# Mutating a nanobody against the transcriptional regulator ImmR

The starting design is a nanobody modelled against ImmR, a helix-turn-helix transcriptional regulator from Eubacteriales. All structures and effects on binding are computed, and none has been tested experimentally.

Target sequence: MSKEEIASRLRAAREKAGYKQEDIANILGVTPQKVSSFETGRTRVDVDTLVTLCKLYNVDANDIMGIAPPEKNPLDRLITVYTRSRKNLSQEEKMRLARIILSDDDDEE

Starting nanobody: QVQLQESGGGLVQAGGSLRLSCAASGSDVSDDIVTWYRQAPGKQREWVATMLKDGRTVYASSVEGRFTLSRDNAKNTVYLQMNSLKPEDTAVYYCNLWSGRRAYWGQGTQVTVSS

Backbone model:
């Protein structure tokens, strides 16, 4: 993944999250020009800064870096989402998910 | 004029807890971005946690699961609850308020975690 493509994805993520460059500059303790340089590819973003930005924008760092998962079958996607979320799920929610996974869709026909 | 007052620092044994407060006057913390940083001697200032405008809280990996941000709008105060403290959490903790495209800083509060 080129640094220019990463930079473009960072800009898009910030804009979608609704933040201006100066908001991010304040949080990171850098100048707005430094944030702009991350978003044009003039400056390499170190891993710690990239992780922080992804947390602020609520995006996956793998998606920004282009380590996007290969075309995954639906099971791999479900496992990923569940593994990330299961500690936050209530017992009842876990039971509901288990019932969906284990049931056949007999009612759909 | 916006002013910030940090408090709640002190000396605590490893494994202990402290709650830091960042009380604001002249601005509503609920409308702004509030960030905690820390700086240990001889090290660069480190981002710790941010409460975003939408109320979402985000944490540095080194403190996630141990530190929790909360807000009391009636007192116009943001809290940083620090649990399971480690000696490496020893630092001066600073509160930053980003309001109206201006940054406001507190004076800092010392946290010392003994082994």
């Amino acid at each position: 993944m080129s640094k220019e493509e990463i930079a473009s994805r960072l800009r898009a993520a910030r804009e979608k999250a609704g933040y201006k460059q100066e908001d991010i500059a304040n949080i990171l303790g850098v100048t707005p020009q430094k944030v702009s340089s991350f978003e044009t590819g003039r400056t390499r973003v170190d891993v710690d800064t990239l992780v922080t930005l992804c947390k602020l924008y609520n995006v996956d760092a793998n998606d920004i870096m282009g380590i996007a998962p290969p075309e995954k079958n639906p099971l791999d996607r479900l496992i990923t989402v569940y593994t990330r979320s299961r500690k936050n799920l209530s017992q009842e929610e876990k039971m509901r998910l288990a019932r969906i996974i284990l049931s056949d869709d007999d009612d759909e026909e | 004029q916006v002013q910030l007052q940090e408090s709640g620092g002190g000396l605590v044994q490893a494994g202990g807890s402290l709650r830091l407060s960042c009380a604001a006057s002249g601005s509503d913390v609920s409308d702004d971005i509030v960030t905690w940083y820390r700086q240990a001697p001889g090290k660069q200032r480190e981002w710790v946690a941010t409460m975003l405008k939408d109320g979402r809280t985000v944490y540095a990996s080194s403190v996630e699961g141990r530190f929790t941000l909360s807000r009391d709008n009636a007192k116009n105060t943001v809290y940083l609850q620090m649990n399971s403290l480690k000696p490496e959490d020893t630092a001066v903790y600073y509160c930053n308020l980003w309001s109206g495209r201006r940054a406001y800083w507190g004076q800092g509060t010392q946290v010392t975690v003994s082994s």

Numbering is sequential along each chain, without an antibody scheme. Residues belong to the nanobody unless marked as the target's.

CDR3 lies against a target helix, where Trp98 covers target Glu22, Asp23 and Asn26. Asn96 hydrogen-bonds to that asparagine, and Arg101 forms a salt bridge with the glutamate. Ile33 in CDR1 and Leu52 in CDR2 rest on target Tyr19, in a loop. CDR2 and the framework also meet a second helix, bearing target Thr52, Lys55 and Leu56.

Each candidate is made from, and compared with, the best design so far, called the reference.

## Candidate 1

Mutating threonine 50 to phenylalanine, lysine 53 to valine, asparagine 96 to tyrosine and tryptophan 98 to aspartate makes predicted binding far weaker. No reliable pose emerges. Asp98 would put a negative charge beside target Glu22 and Asp23, where a ring previously packs, so repulsion may contribute.

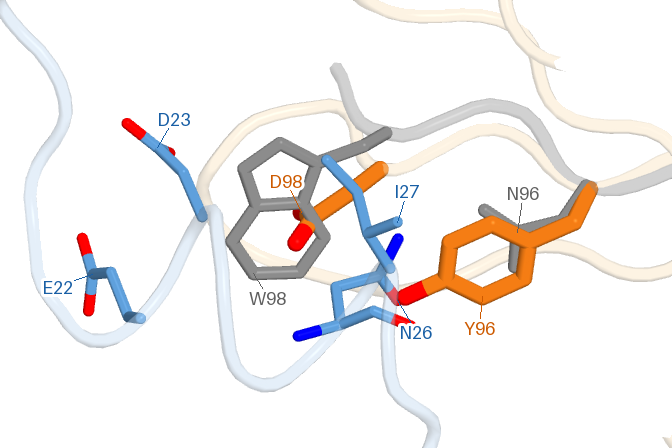
Tryptophan 98 to aspartate and asparagine 96 to tyrosine, overlaid on the reference pose near target Glu22, Asp23 and Asn26, with old side chains gray, new ones orange and target residues blue. Here and below, any dashes link polar atoms that lie close in one sampled model; the description keeps to bonds found in a majority of the models.

## Candidate 2

With threonine 50 to isoleucine, arginine 56 to lysine, tyrosine 59 to isoleucine and tryptophan 98 to phenylalanine, the modelled interface deteriorates severely. The pose is uncertain. Phenylalanine cannot reproduce Trp98's hydrogen bond to target Asp23, and lysine may not match Arg56's bonds to the backbone of target Lys55 and Leu56.

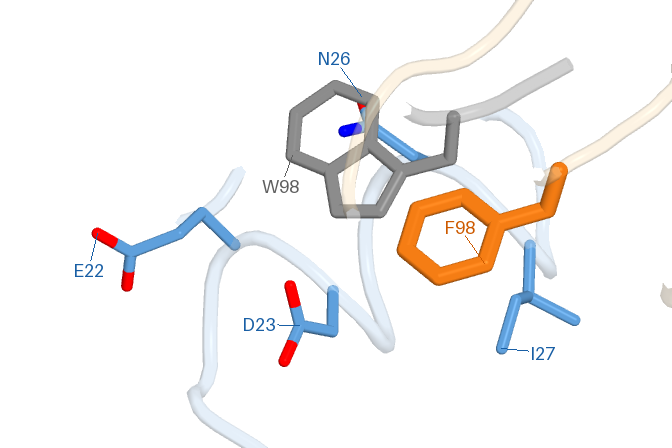
Tryptophan 98 to phenylalanine, beside target Glu22, Asp23 and Asn26.

## Candidate 3

Changing tryptophan 98 to tyrosine and arginine 101 to glycine decreases predicted affinity. Tyr98 still hydrogen-bonds to target Asp23 and lies against target Asn26. However, neither new residue holds target Glu22, and losing that packing and salt bridge plausibly explains the decline.

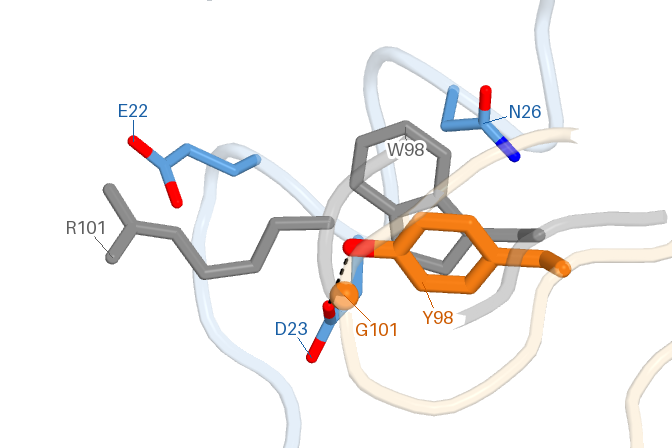
Tryptophan 98 to tyrosine and arginine 101 to glycine, with target Glu22, Asp23 and Asn26.

## Candidate 4

The candidate carrying threonine 35 to tyrosine and tyrosine 59 to tryptophan is predicted to bind far worse. It has no dependable pose. Thr35 in CDR1 only grazes target Ile27, and Tyr59 bonds to target Lys55 through its own backbone. Both replacements add bulk, which may crowd the interface.

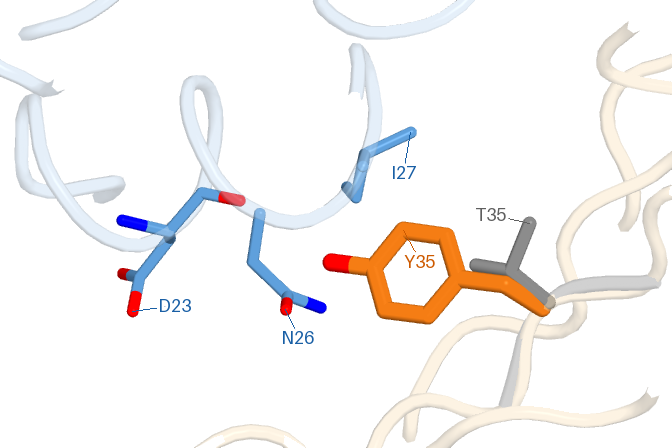
Threonine 35 to tyrosine, overlaid on the reference pose near target Asn26 and Ile27.

## Candidate 5

Predicted binding is stronger with leucine 52 to serine, lysine 53 to arginine, tryptophan 98 to tyrosine and glycine 100 to aspartate. Ser52 keeps contact with target Tyr19 and adds a hydrogen bond to it. Whereas Lys53 merely brushes that tyrosine, Arg53 forms a salt bridge with target Asp23. Tyr98 covers the same three residues as tryptophan, without its hydrogen bond, and Asp100 makes no lasting contact.

Nearby, Ile33 shifts from target Ile27 to target Asp23, Trp47 and Val58 gain packing against target Leu56, and Arg56 loses some contacts. The new polar pairings in CDR2 are a plausible source of the gain, although no mutation is isolated. All four carry forward in the new reference.

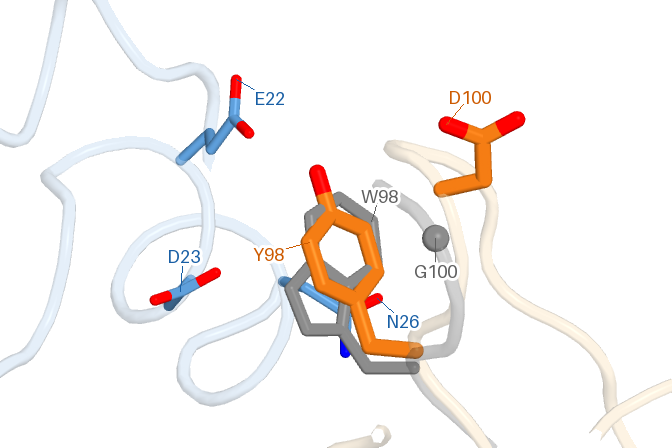
Tryptophan 98 to tyrosine and glycine 100 to aspartate, with target Glu22, Asp23 and Asn26.

## Candidate 6

Valine 58 to isoleucine, paired with arginine 101 to leucine, sharply decreases predicted affinity. The model finds no convincing pose. Leucine cannot form a salt bridge with target Glu22, while isoleucine adds volume where Val58 already presses against target Lys55 and Leu56.

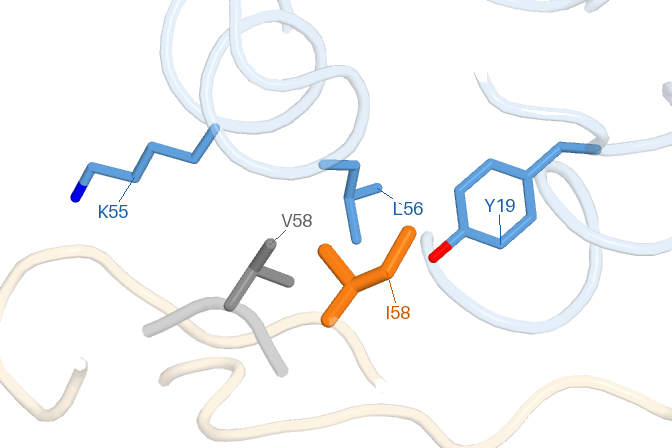
Valine 58 to isoleucine, near target Tyr19, Lys55 and Leu56.

## Candidate 7

The mutations are isoleucine 33 to methionine, arginine 56 to asparagine, tyrosine 59 to phenylalanine and asparagine 96 to glutamine. Predicted binding is much weaker, with no settled pose. Asn56 may be too short to reach the backbone of target Leu56, and Gln96 too long to preserve the hydrogen bond to target Asn26.

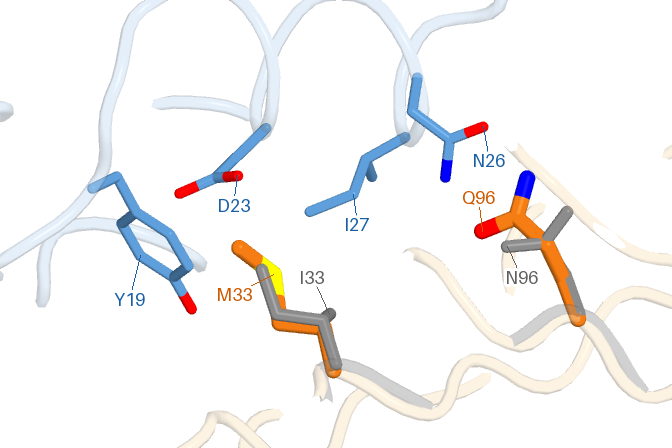
Isoleucine 33 to methionine and asparagine 96 to glutamine, overlaid on the reference pose near target Tyr19, Asp23 and Asn26.

## Candidate 8

Combining arginine 56 to isoleucine, valine 58 to glutamate, tyrosine 98 to asparagine and arginine 101 to tyrosine makes the modelled interface deteriorate greatly. Placement is unreliable. The mutations remove a hydrogen-bonding side chain, the ring covering target Glu22, Asp23 and Asn26, and a salt bridge. They would also put a charge against the hydrophobic target Leu56.

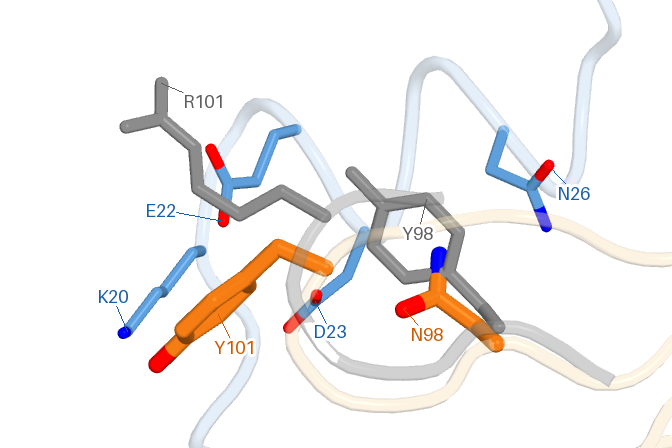
Arginine 101 to tyrosine and tyrosine 98 to asparagine, overlaid on the reference pose near target Glu22, Asp23 and Asn26.

## Candidate 9

With serine 52 to leucine, arginine 53 to lysine, serine 99 to arginine and alanine 103 to proline, the nanobody is predicted to bind worse. Leu52 only skims target Tyr19, and Lys53, despite its charge, loses the salt bridge to target Asp23. Ile33 slips back toward target Ile27. Contacts at positions 99 and 103 hardly change, which suggests that the two CDR2 reversions matter most.

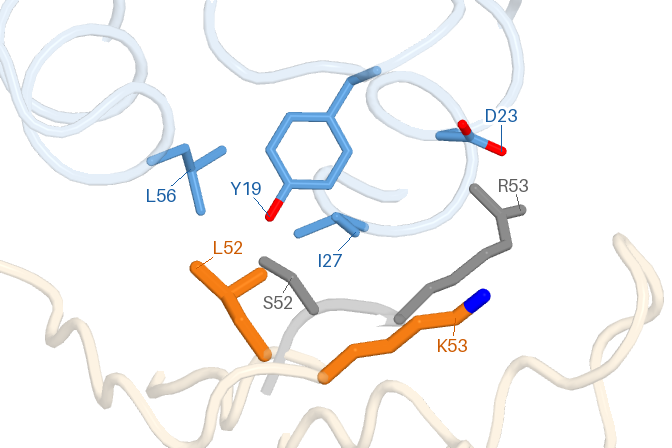
Serine 52 to leucine and arginine 53 to lysine, with target Tyr19, Asp23, Ile27 and Leu56.

## Candidate 10

The modelled interface improves on mutating aspartate 54 to serine and valine 58 to alanine. Position 54 makes no persistent contact before or after. Ala58 keeps valine's packing against target Leu56 but leaves target Lys55, and Ser52 loses its hydrogen bond to target Tyr19.

These contacts do not explain the gain. A smaller residue may let CDR2 settle more comfortably, or removing a negative charge may help near the acidic helix. Both mutations are kept, and this candidate becomes the reference.

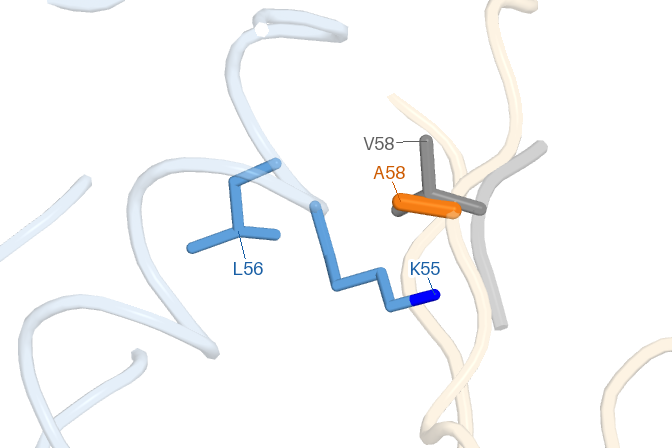
Valine 58 to alanine, beside target Lys55 and Leu56.

## Candidate 11

Threonine 50 to valine, serine 52 to glycine, arginine 56 to leucine and alanine 103 to serine together make predicted binding far weaker. No trustworthy pose results. Leucine's side chain cannot replace Arg56's hydrogen bond to the target backbone. The mutations also alter Thr50, which now rests on target Leu56, and remove the Ser52 side chain beside target Tyr19.

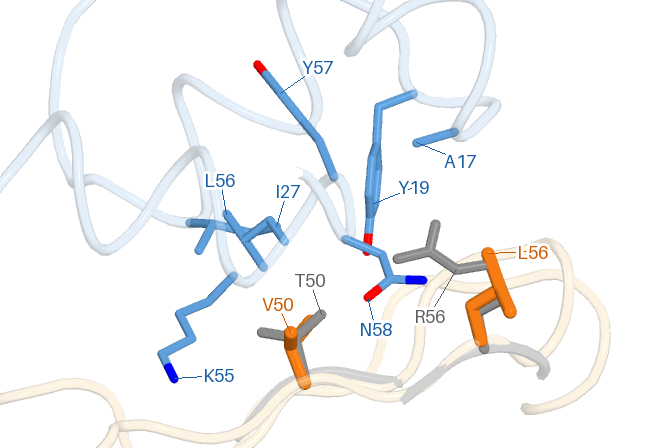
Arginine 56 to leucine and threonine 50 to valine, overlaid on the reference pose near target Ile27, Lys55 and Leu56.

## Candidate 12

After isoleucine 33 to arginine, arginine 56 to glutamine, asparagine 96 to leucine and tyrosine 98 to arginine, predicted affinity decreases steeply. The pose is unresolved. Arginines might seem suited to target Glu22 and Asp23, but here they replace two packing residues. Leu96 also cannot hydrogen-bond to target Asn26.

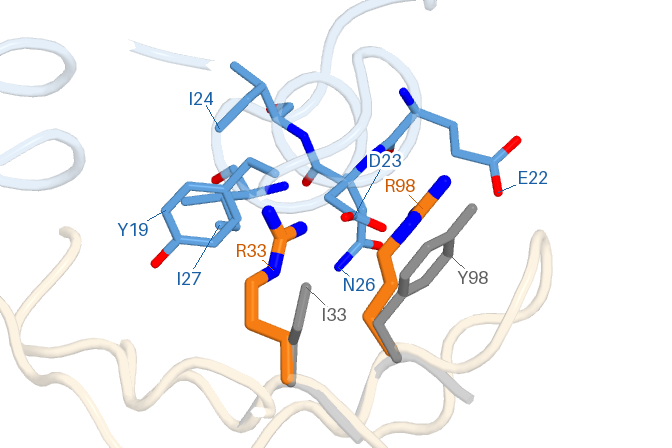
Tyrosine 98 to arginine and isoleucine 33 to arginine, overlaid on the reference pose near target Tyr19, Glu22 and Asp23.

## Candidate 13

Mutating alanine 58 to valine and tyrosine 59 to threonine weakens predicted binding. Val58 regains contact with target Lys55, while position 59 only grazes that lysine in either form. More contact therefore need not be better. The result agrees with candidate 10 in favoring alanine, although both comparisons include a second mutation.

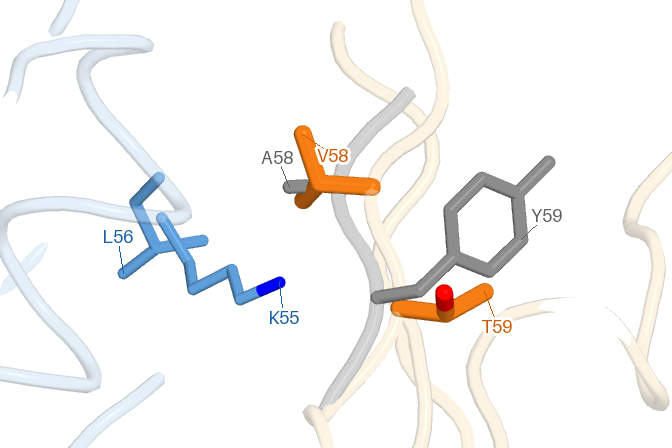
Alanine 58 to valine and tyrosine 59 to threonine, with target Lys55 and Leu56.

## Candidate 14

Predicted affinity is essentially unchanged by aspartate 32 to tyrosine, serine 52 to proline, serine 54 to threonine and arginine 101 to glycine. Pro52 still rests on target Tyr19, and positions 32 and 54 stay clear of the target. The salt bridge to target Glu22 disappears, but Asp100 forms one with target Lys20, and Arg56 hydrogen-bonds to target Asn58. These gains may offset the loss. The reference is retained.

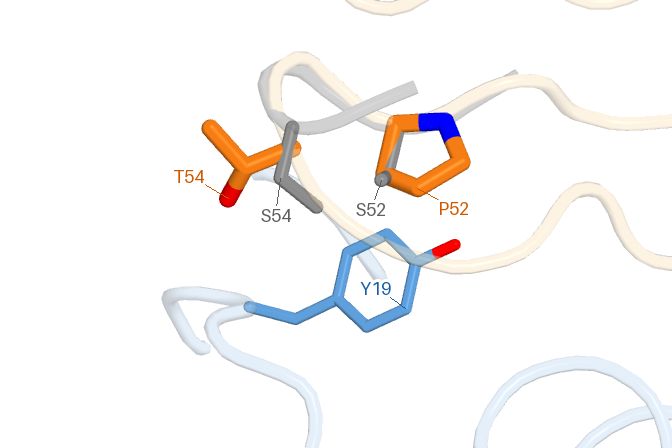
Serine 52 to proline and serine 54 to threonine, near target Tyr19.

## Candidate 15

A candidate with arginine 53 to proline, tyrosine 59 to arginine, tyrosine 98 to histidine and alanine 103 to glycine is predicted to bind much worse. It cannot be placed reliably. Proline removes the salt bridge to target Asp23 and may distort CDR2, while histidine offers the acidic helix a smaller ring.

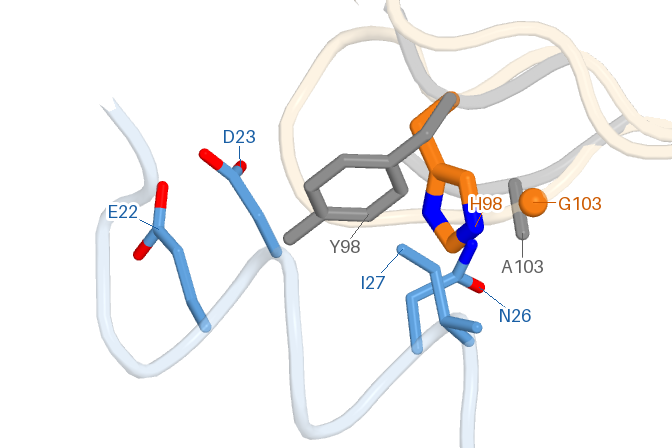
Tyrosine 98 to histidine and alanine 103 to glycine, overlaid on the reference pose near target Glu22, Asp23 and Asn26.

## Candidate 16

Isoleucine 33 to proline, serine 52 to threonine, asparagine 96 to serine and arginine 101 to lysine cause the modelled interface to deteriorate badly. No clear pose emerges. Both residues packing against target Tyr19 change at once, and the shorter Ser96 may fail to reach target Asn26.

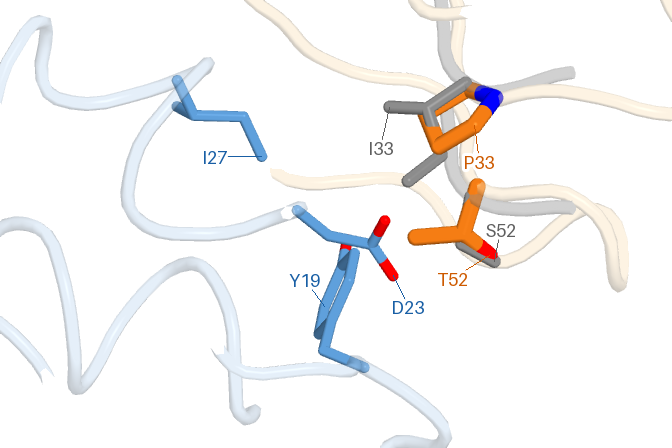
Isoleucine 33 to proline and serine 52 to threonine, overlaid on the reference pose near target Tyr19 and Asp23.

## Candidate 17

With arginine 53 to tyrosine, tyrosine 59 to phenylalanine, tyrosine 98 to asparagine and alanine 103 to isoleucine, predicted binding is far weaker. Tyr53 only brushes target Gly18 and Asp23, making no salt bridge. Asn98 retains contact with target Asn26 alone. Ile103 adds packing there, but apparently cannot compensate for the lost hold on the acidic residues.

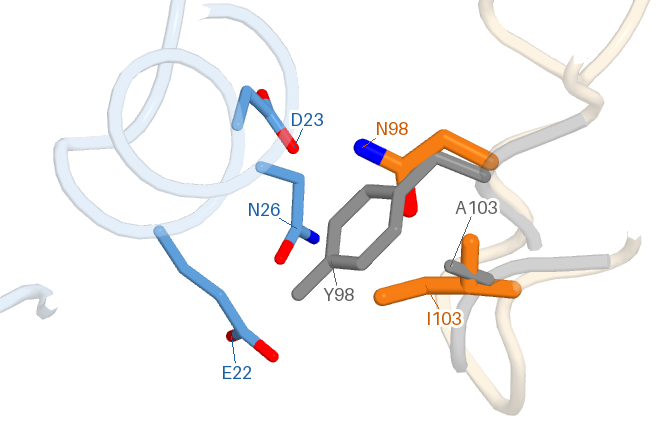
Tyrosine 98 to asparagine and alanine 103 to isoleucine, with target Glu22, Asp23 and Asn26.

## Candidate 18

Changing alanine 58 to glycine and arginine 101 to phenylalanine greatly decreases predicted affinity. The pose is again uncertain. Glycine removes the methyl group resting on target Leu56, and phenylalanine would place a hydrophobic ring beside the charged target Glu22. Either could be responsible.

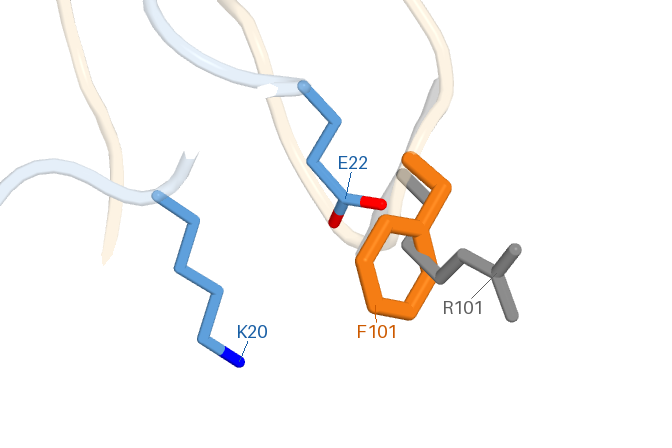
Arginine 101 to phenylalanine, overlaid on the reference pose near target Lys20 and Glu22.

## The final design

Candidate 10 is the best overall. It has a confidently modelled interface and is predicted to bind far better than the starting design, from which it differs at Ser52, Arg53, Ser54, Ala58, Tyr98 and Asp100.

Final nanobody: QVQLQESGGGLVQAGGSLRLSCAASGSDVSDDIVTWYRQAPGKQREWVATMSRSGRTAYASSVEGRFTLSRDNAKNTVYLQMNSLKPEDTAVYYCNLYSDRRAYWGQGTQVTVSS

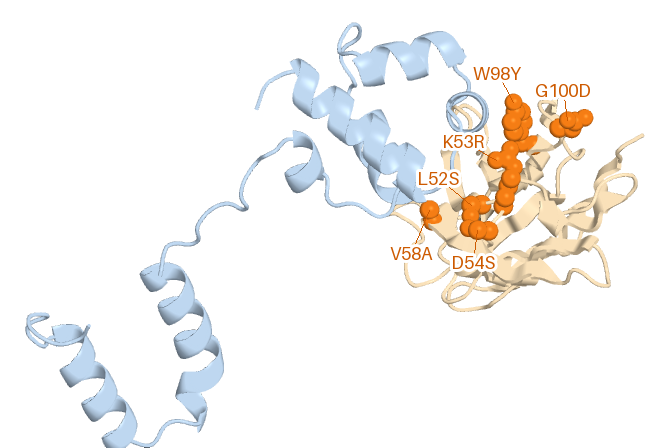
The final complex, with the target pale blue, the nanobody pale orange and side chains that differ from the start as orange spheres.

## What the predictions favor

Because mutations come in groups, these preferences are inferences. Against the acidic helix, the predictions favor a large aromatic residue at 98, Arg53 paired with target Asp23, and Asn96 bonded to target Asn26. Arg101 suits target Glu22, although glycine is tolerated in one candidate that gains other contacts. Beside target Tyr19, they favor Ile33 and a compact residue at 52, such as serine or proline.

At the second helix, they favor Thr50 and a small Ala58 against target Leu56, with Arg56 bonded to its backbone. The framework contributes too: Trp47 packs against this helix, Glu64 pairs with target Lys55, and Tyr37 bonds to the backbone of target Ile27.

The changes to avoid are small or charged residues at 98, bulky uncharged residues at 101, and extra bulk at 58. Replacing Ile33, Thr50, Arg56 or Asn96 also looks risky, since every candidate that does so lacks a reliable pose.